Mutations in a minibinder against S-adenosylmethionine decarboxylase proenzyme

The target is S-adenosylmethionine decarboxylase proenzyme from Rhodobacterales.

Target sequence: MTQFDPQIALGQHVIADFCGADHLVDPIPAKAIFAQAAKAAGAELLEIKLHDFGDRAGFTGVALLAESHISVHTWPEHAYAAIDIFMCGDCDPMRSLDVLRAYFTPAEEKLQILSRGFVMPPVLKA

Starting binder sequence: GRPGESGSAEKRRERRDARILSDTAADVLKDLLADARAGKYAVVREALADKTYAINFLDKRFNAAQRRRLQSLIDQVKAVLGM

Predicted starting complex, target first:
């Protein structure tokens, strides 16, 4: 049985479930929050795309970063937001999470932190 | 309130959250101001027109000093752009 032994990871992926959360309907303030979250982590914001589902059904959105992305998808009827923060480089995605938590004010959260992008040692050509 | 959270703990959390939001909004606005001073006018005008940054100083949890700081930064950006 082969044991996986990670060596170097290119990035960190924070997956957060925000339960009992607020600010889940109006996407317009969330644009500013994506920019603040990227800045807090030391990431470079390239573009924000938001889609409002209308009829108070919530929104989905992504901040494209030079270092990867932040995304949020809301379900107001469940008081729930699904959050992804993936960043490489010297960024700290936990600082982005602090901003998102301050904005969405979840009563409870579940958090998973994954290392991603395991690289093989370089193969030298003779 | 969160379940089991005291009233004083809730107020401390709300003040911390407001500080995080106002400080990171100010940092974003400082970057826009630097871009404007460097002549990157189109990028800065697009950010202002999208209202991405102006909305955050309206958070009701901000105190008067936090609101004044954010408004001052916005005004400085606009002044550089001749707005």
């Amino acid at each position: 049985m082969t044991q996986f032994d990670p060596q170097i990871a290119l990035g960190q992926h924070v997956i957060a479930d925000f339960c009992g959360a607020d600010h889940l309907v109006d996407p317009i303030p969330a644009k500013a929050i994506f920019a603040q979250a990227a800045k807090a982590a030391g990431a470079e914001l390239l573009e924000i795309k938001l889609h409002d589902f209308g009829d108070r059904a919530g929104f989905t959105g992504v901040a494209l970063l030079a270092e990867s992305h932040i995304s949020v998808h809301t379900w107001p009827e469940h008081a729930y937001a699904a959050i992804d923060i993936f960043m490489c480089g010297d960024c700290d995605p936990m600082r982005s999470l602090d901003v998102l938590r301050a904005y969405f004010t979840p009563a409870e959260e579940k958090l998973q932190i994954l290392s991603r992008g395991f690289v093989m040692p370089p193969v030298l050509k003779a | 309130g969160r379940p089991g959270e005291s009233g004083s703990a809730e107020k401390r959390r709300e003040r911390r959250d407001a500080r995080i939001l106002s400080d990171t909004a100010a940092d974003v606005l400082k970057d826009l101001l630097a871009d404007a001073r460097a002549g990157k006018y189109a990028v800065v005008r697009e950010a202002l027109a999208d209202k991405t940054y102006a909305i955050n100083f309206l958070d009701k949890r901000f105190n008067a000093a936090q609101r004044r700081r954010l408004q001052s930064l916005i005004d400085q950006v606009k002044a550089v752009l001749g707005m």

All structures and outcomes below are model predictions, and none has been checked by experiment.

The first mutant changes Ala25 to Met in the binder's first helix and ranks far lower than the starting design, which serves as the reference. Alanine lies against target Gln36, whereas methionine only grazes target Ile33, and the binder shifts. New contacts form, including a salt bridge from binder Arg16 to target Asp98, but binder Leu21 and Thr24 lose their hydrogen bonds to Gln36. The longer side chain probably does not fit the original arrangement.

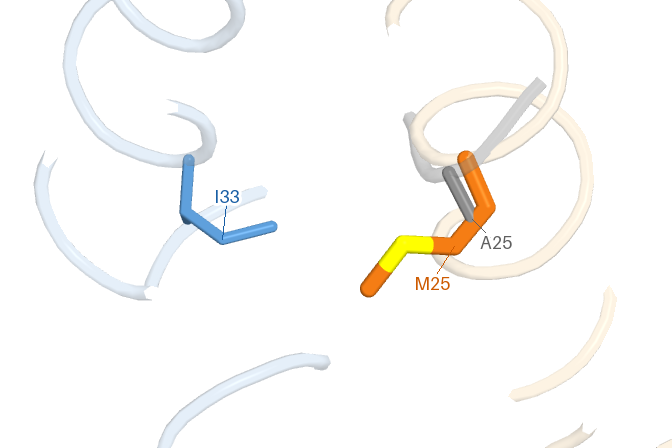
Ala25 to Met near target Ile33, with the old binder laid onto the new pose; old side chains are gray, new ones orange and target residues blue. Here and below, any dashes link polar atoms that lie close in one sampled model; a bond that most other predictions lack is treated as absent in the text.

With Ala64 to Ser, in the binder's third helix, predicted affinity decreases. Neither residue holds a contact with the target, so the interface offers no explanation. Serine's weaker preference for helices may matter.

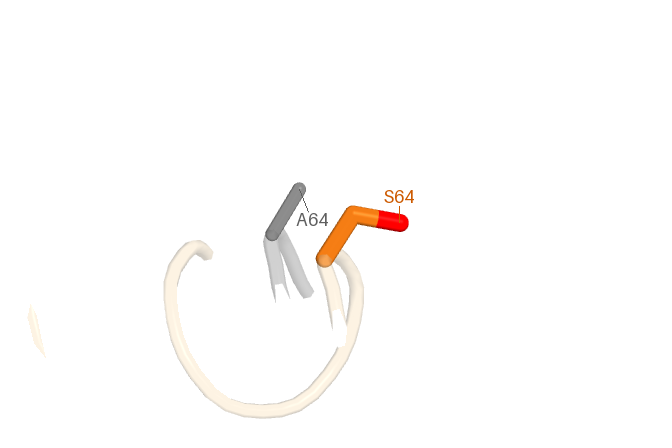
Ala64 to Ser, with no target residue close enough to draw.

Combining Val28 to Thr with Arg61 to Asn sends computed binding sharply down, and the binder can no longer be placed with confidence. In the reference, Val28 rests against target Gln36 and Lys39, while Arg61, in the second helix, hydrogen-bonds to the backbone of target Ala102. Threonine makes a nonpolar contact more polar and asparagine has less reach than arginine, but their effects cannot be separated.

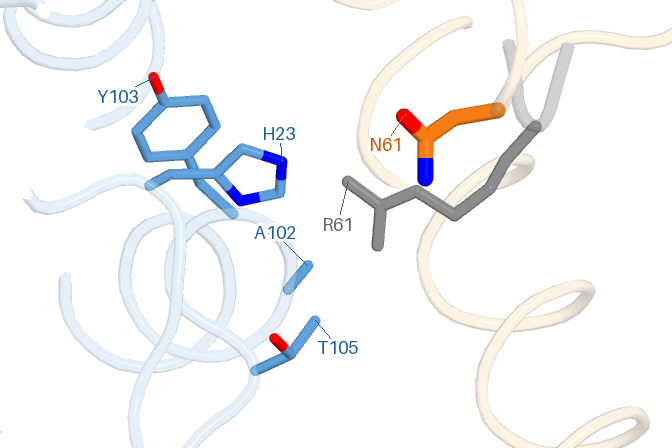
Arg61 to Asn, laid onto the reference pose near target His23, Ala102, Tyr103 and Thr105.

Val28 to Asp, on its own, ranks far lower and also leaves the binding pose uncertain. An acid might seem a good partner for target Lys39, but valine's job appears to be covering the nonpolar stretches of that side chain and target Gln36. Partly burying a charge there is likely to be costly.

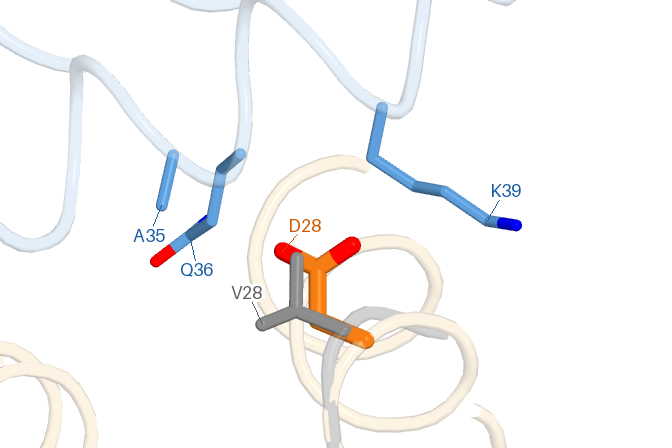
Val28 to Asp, laid onto the reference pose near target Ala35, Gln36 and Lys39.

Predicted affinity decreases when Thr24 to Ser is paired with Asp31 to Glu, both in the binder's first helix. Serine keeps the hydrogen bond to target Gln36 but, lacking threonine's methyl group, loses contact with target Val99. Glutamate preserves the salt bridge to target Lys39. The lost packing is the more plausible cause, though this pair cannot establish it.

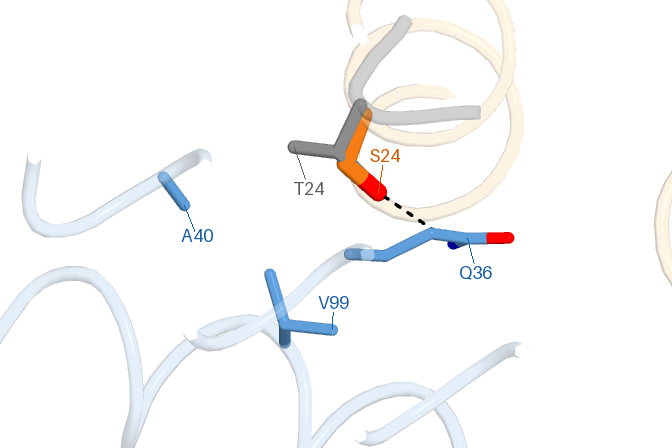
Thr24 to Ser beside target Gln36, Ala40 and Val99.

The mutant with Asp27 to Ser and Thr52 to Phe ranks about level with the reference. Serine still touches target Lys39. In the second helix, Thr52 only brushes the target, while phenylalanine settles against target Ile28, Lys31 and Ala32. Binder Val28 gains contact with target Ala35, and binder Ile20 loses target Ala102. The added aromatic surface comes with no net benefit.

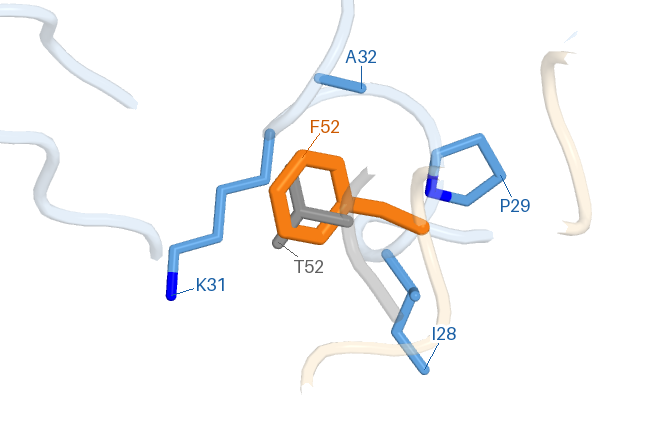
Thr52 to Phe near target Ile28, Pro29, Lys31 and Ala32, with the old binder laid onto the new pose.

Lys51 to Gln, in the second helix, together with Asn63 to Thr, in the loop after it, raises computed binding. Neither position makes a lasting target contact before or after, so contacts do not account for the gain. Removing a positive charge in the vicinity of target Lys31 could help, but that is conjecture. Both mutations are carried into the new reference.

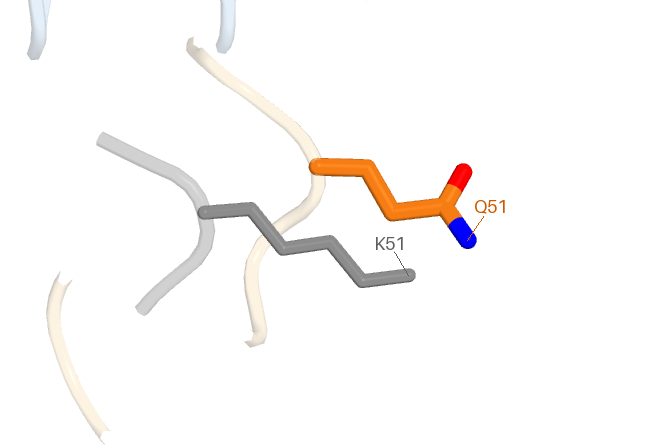
Lys51 to Gln, with no target residue close enough to draw.

Asp17 to Val with Arg61 to Leu leaves predicted affinity essentially unchanged. Valine lies against target Ala102 as aspartate did, while leucine gives up the hydrogen bond to that residue's backbone. Target Gln36 trades its hydrogen bonds with binder Leu21 and Thr24 for one with binder Gln51. Arg61 therefore looks dispensable, at least alongside Val17, which casts some suspicion on Thr28 in the earlier pair.

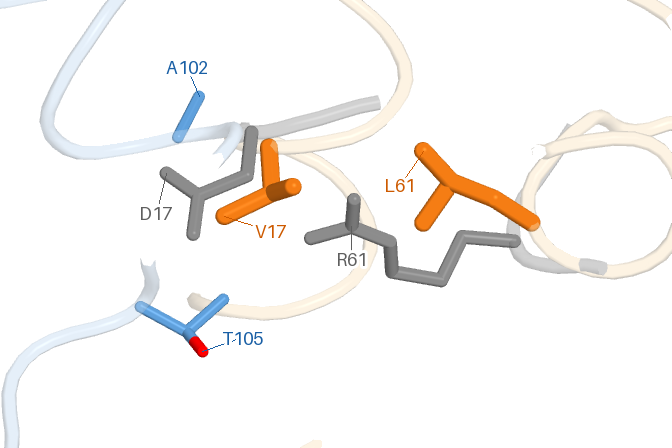
Asp17 to Val and Arg61 to Leu near target Ala102 and Thr105.

Computed binding drops steeply with Leu21 to Trp and Asn56 to Ala, and no reliable pose emerges. Binder Leu21 sits against target Ala102 and Tyr103, whereas Asn56 only skims target Ala32 and Ile33. Crowding by the large indole ring is a reasonable guess, although the alanine may contribute.

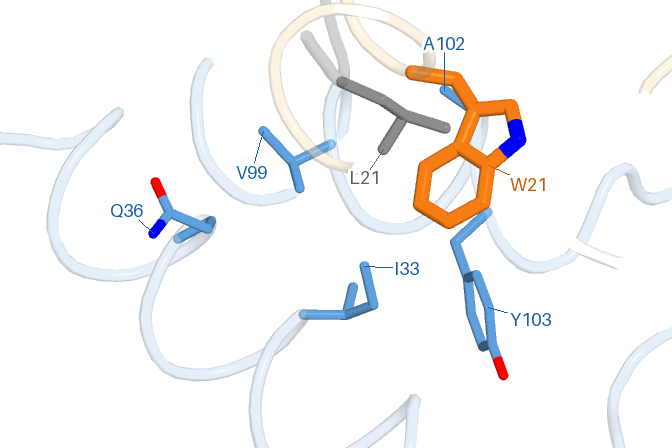
Leu21 to Trp among target Ile33, Gln36, Val99, Ala102 and Tyr103.

Thr52 to Met ranks higher and becomes part of the reference. Threonine by now rests on target Lys31 and Ala32, yet methionine makes no steady target contact. Instead, neighboring Gln51 gains a hydrogen bond to target Gln36, while binder Leu21 and Thr24 lose theirs. The benefit seems indirect, perhaps because methionine suits a helix better than branched threonine. The same exchange of hydrogen bonds accompanied no gain in the Val17 and Leu61 mutant, so it is not a sufficient explanation.

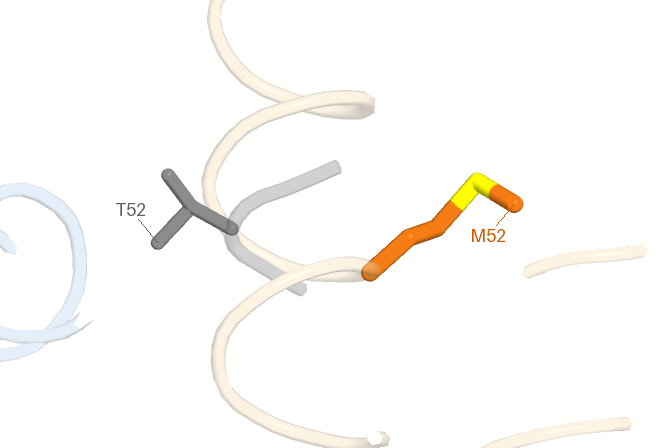
Thr52 to Met, with the old binder laid onto the new pose and no target residue close enough to draw.

Reverting Thr63 to Asn makes no appreciable difference to predicted affinity. Neither residue engages the target from this loop. This points to Gln51 as the useful half of the earlier pair, though Met52 is now present too. The reference keeps Thr63.

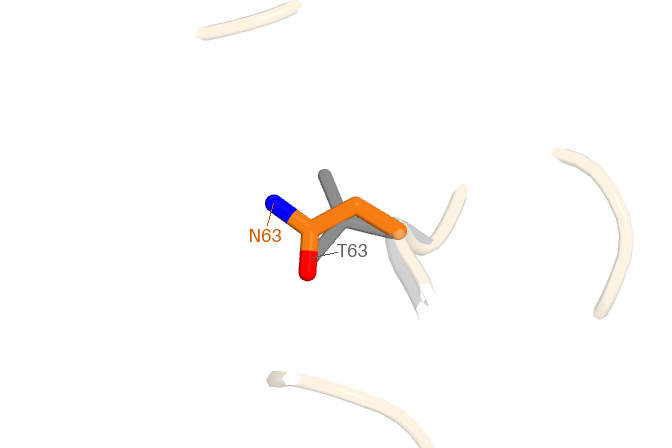
Thr63 to Asn, with no target residue close enough to draw.

Arg16 to Glu, in the binder's first helix, ranks much the same as the reference. Neither side chain has a stable partner on the target, which probably explains why even a charge reversal is tolerated.

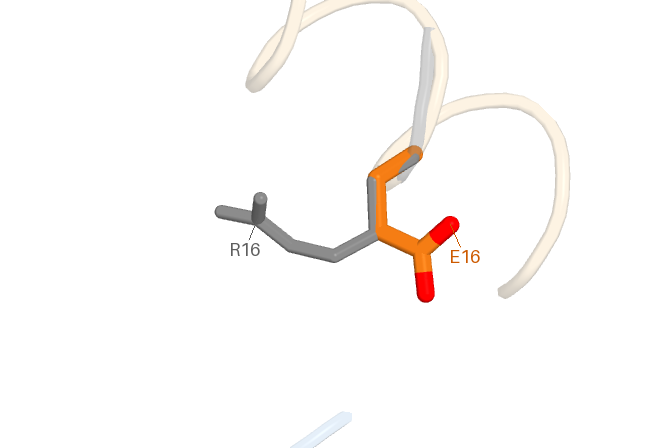
Arg16 to Glu, with no target residue close enough to draw.

Computed binding holds steady with Asp50 to Asn in the second helix. The neutral amide still lies against target Lys31, but the salt bridges to that lysine from binder positions 50 and 46 both disappear. Target Gln36 switches back from binder Gln51 to Leu21 and Thr24. Either these salt bridges contribute little or the restored hydrogen bonds compensate.

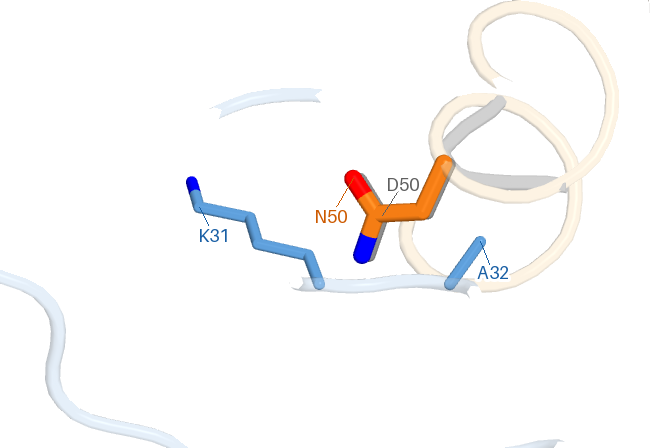
Asp50 to Asn beside target Lys31 and Ala32.

Taking Asp50 to Asn along with Phe57 to Met again leaves the ranking about where it was. Both salt bridges to target Lys31 are lost as before. Methionine covers the same target residues as phenylalanine, namely His23, Pro29 and Tyr103, suggesting that this patch accepts a sizable hydrophobic group whether or not it is aromatic.

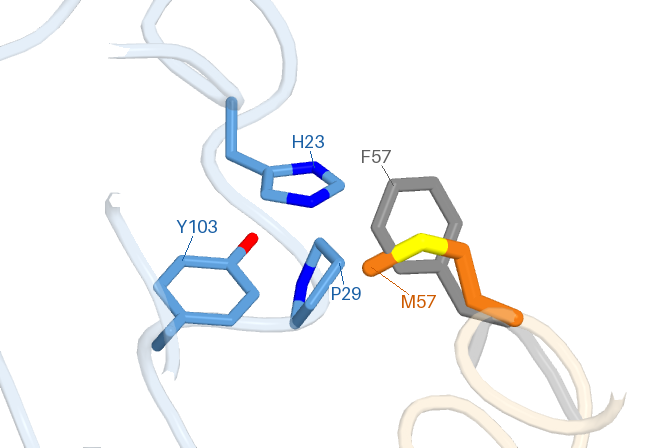
Phe57 to Met against target His23, Pro29 and Tyr103.

For Val28 to Ile, predicted affinity barely moves. Isoleucine keeps target Gln36 and Lys39 and extends to Ala35, while binder Thr24 exchanges contact with target Val99 for Lys39. Set beside the aspartate and threonine mutants, this suggests that nonpolar character matters here and that one extra carbon is acceptable.

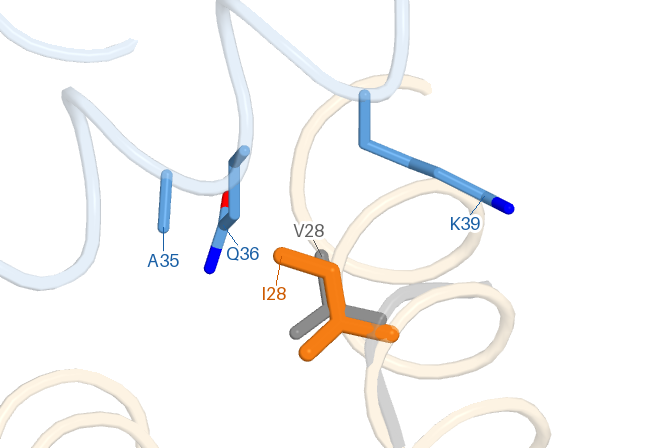
Val28 to Ile against target Ala35, Gln36 and Lys39.

Asp31 to Glu, this time alone, ranks on a par with the reference. The longer acid retains the salt bridge to target Lys39, though it packs less closely against it. That makes Ser24 the likelier source of the earlier decrease, allowing for the reference having changed since.

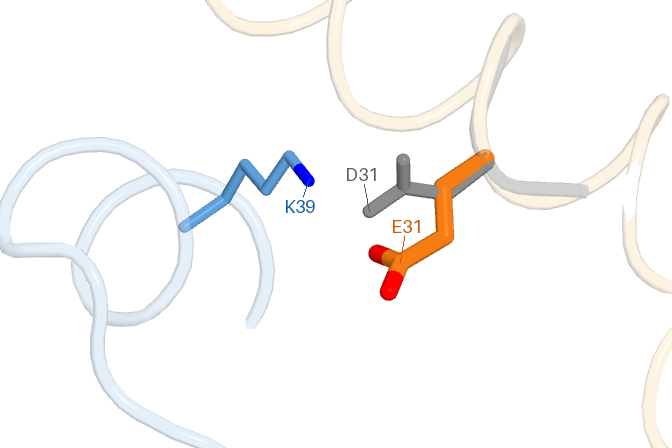
Asp31 to Glu beside target Lys39.

Leu21 to Tyr combined with Asp31 to Tyr greatly decreases predicted affinity, with no dependable placement of the binder. One mutation puts a bulky ring where leucine fits against target Ala102 and Tyr103, and the other removes the acid that pairs with target Lys39. Either could be responsible, but both mutants with an aromatic residue at binder position 21 fare very poorly.

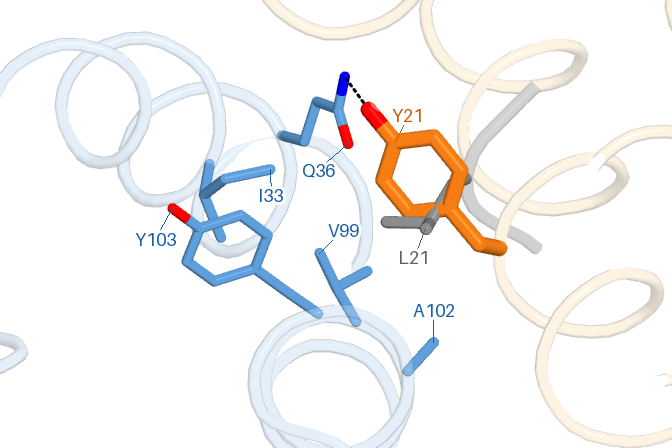
Leu21 to Tyr among target Ile33, Gln36, Val99, Ala102 and Tyr103.

Pro3 to Trp with Ala54 to Val has little effect on computed binding. In the binder's N-terminal loop, proline just reaches target Ala107 and tryptophan just reaches target Glu108. In the second helix, valine adds target Ala32 and Ile33 to alanine's contact with Pro29, but binder Gln51 stops packing against Ala32. The gain and loss may cancel.

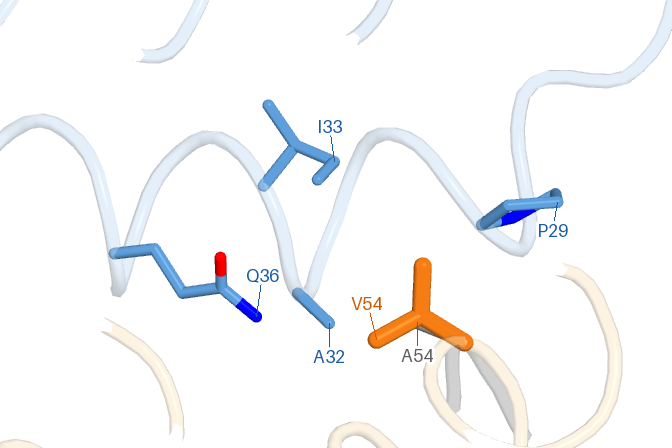
Ala54 to Val near target Pro29, Ala32, Ile33 and Gln36.

The mutant carrying Ala25 to Leu and Tyr53 to Arg ranks lower. Leucine presses on target Gln36, which alanine now only grazes. Arginine keeps tyrosine's contact with target Ile28 but loses Pro29, as does binder Ala54, and binder Gln51 loses its hydrogen bond to the backbone of target Ala32. Both the extra bulk at position 25, recalling the methionine mutant, and the missing ring at position 53 could contribute.

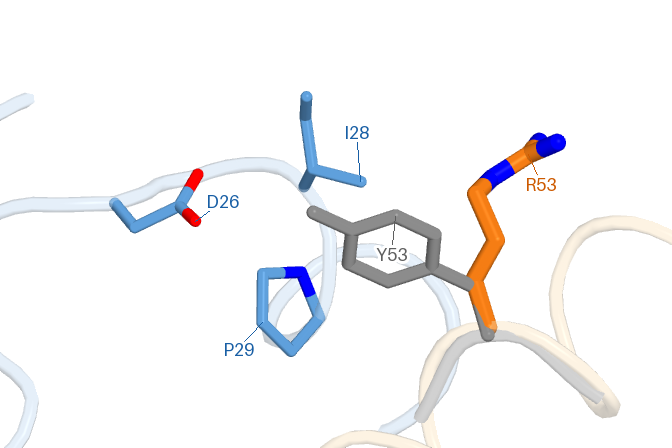
Tyr53 to Arg near target Asp26, Ile28 and Pro29.

The best design overall is the last reference, which carries Lys51 to Gln, Thr52 to Met and Asn63 to Thr. It ranks far higher than the start, and its interface is predicted with confidence.

Final binder sequence: GRPGESGSAEKRRERRDARILSDTAADVLKDLLADARAGKYAVVREALADQMYAINFLDKRFTAAQRRRLQSLIDQVKAVLGM

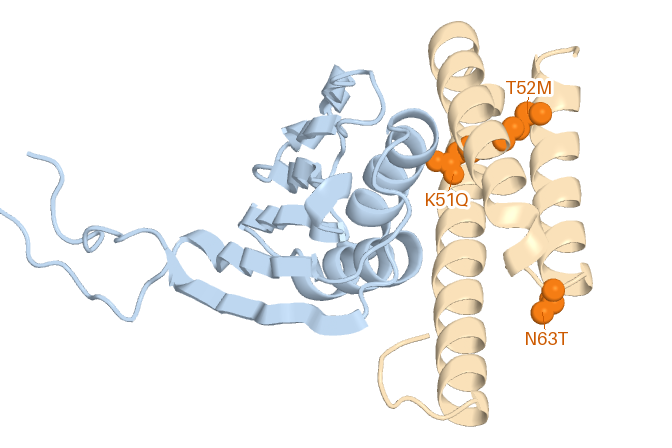
The final complex, with the target pale blue, the binder pale orange and side chains that differ from the start as orange spheres.

The predictions favor two binder helices with closely fitted, largely nonpolar contacts. On the first, Ile20 and Leu21 cover the target patch of Asp98, Val99, Ala102 and Tyr103. Threonine at binder position 24 reaches target Gln36 and Val99, valine or isoleucine at 28 covers target Gln36 and Lys39, and either acid at 31 pairs with that lysine. On the second helix, Tyr53 lies on target Ile28 and Pro29, and phenylalanine or methionine at 57 meets target His23, Pro29 and Tyr103. Glutamine at 51, which finally hydrogen-bonds to target Ala32 and Gln36, is favored, as is methionine at 52 despite its lack of direct contact. The salt bridges to target Lys31 appear optional.

The predictions argue against methionine at binder position 25, aspartate at 28 and serine at 64. On the weaker evidence of paired mutations, they also discourage aromatic rings at 21, serine at 24, threonine at 28, and leucine at 25 with arginine at 53. Simply adding contact area does not raise predicted affinity in these mutants.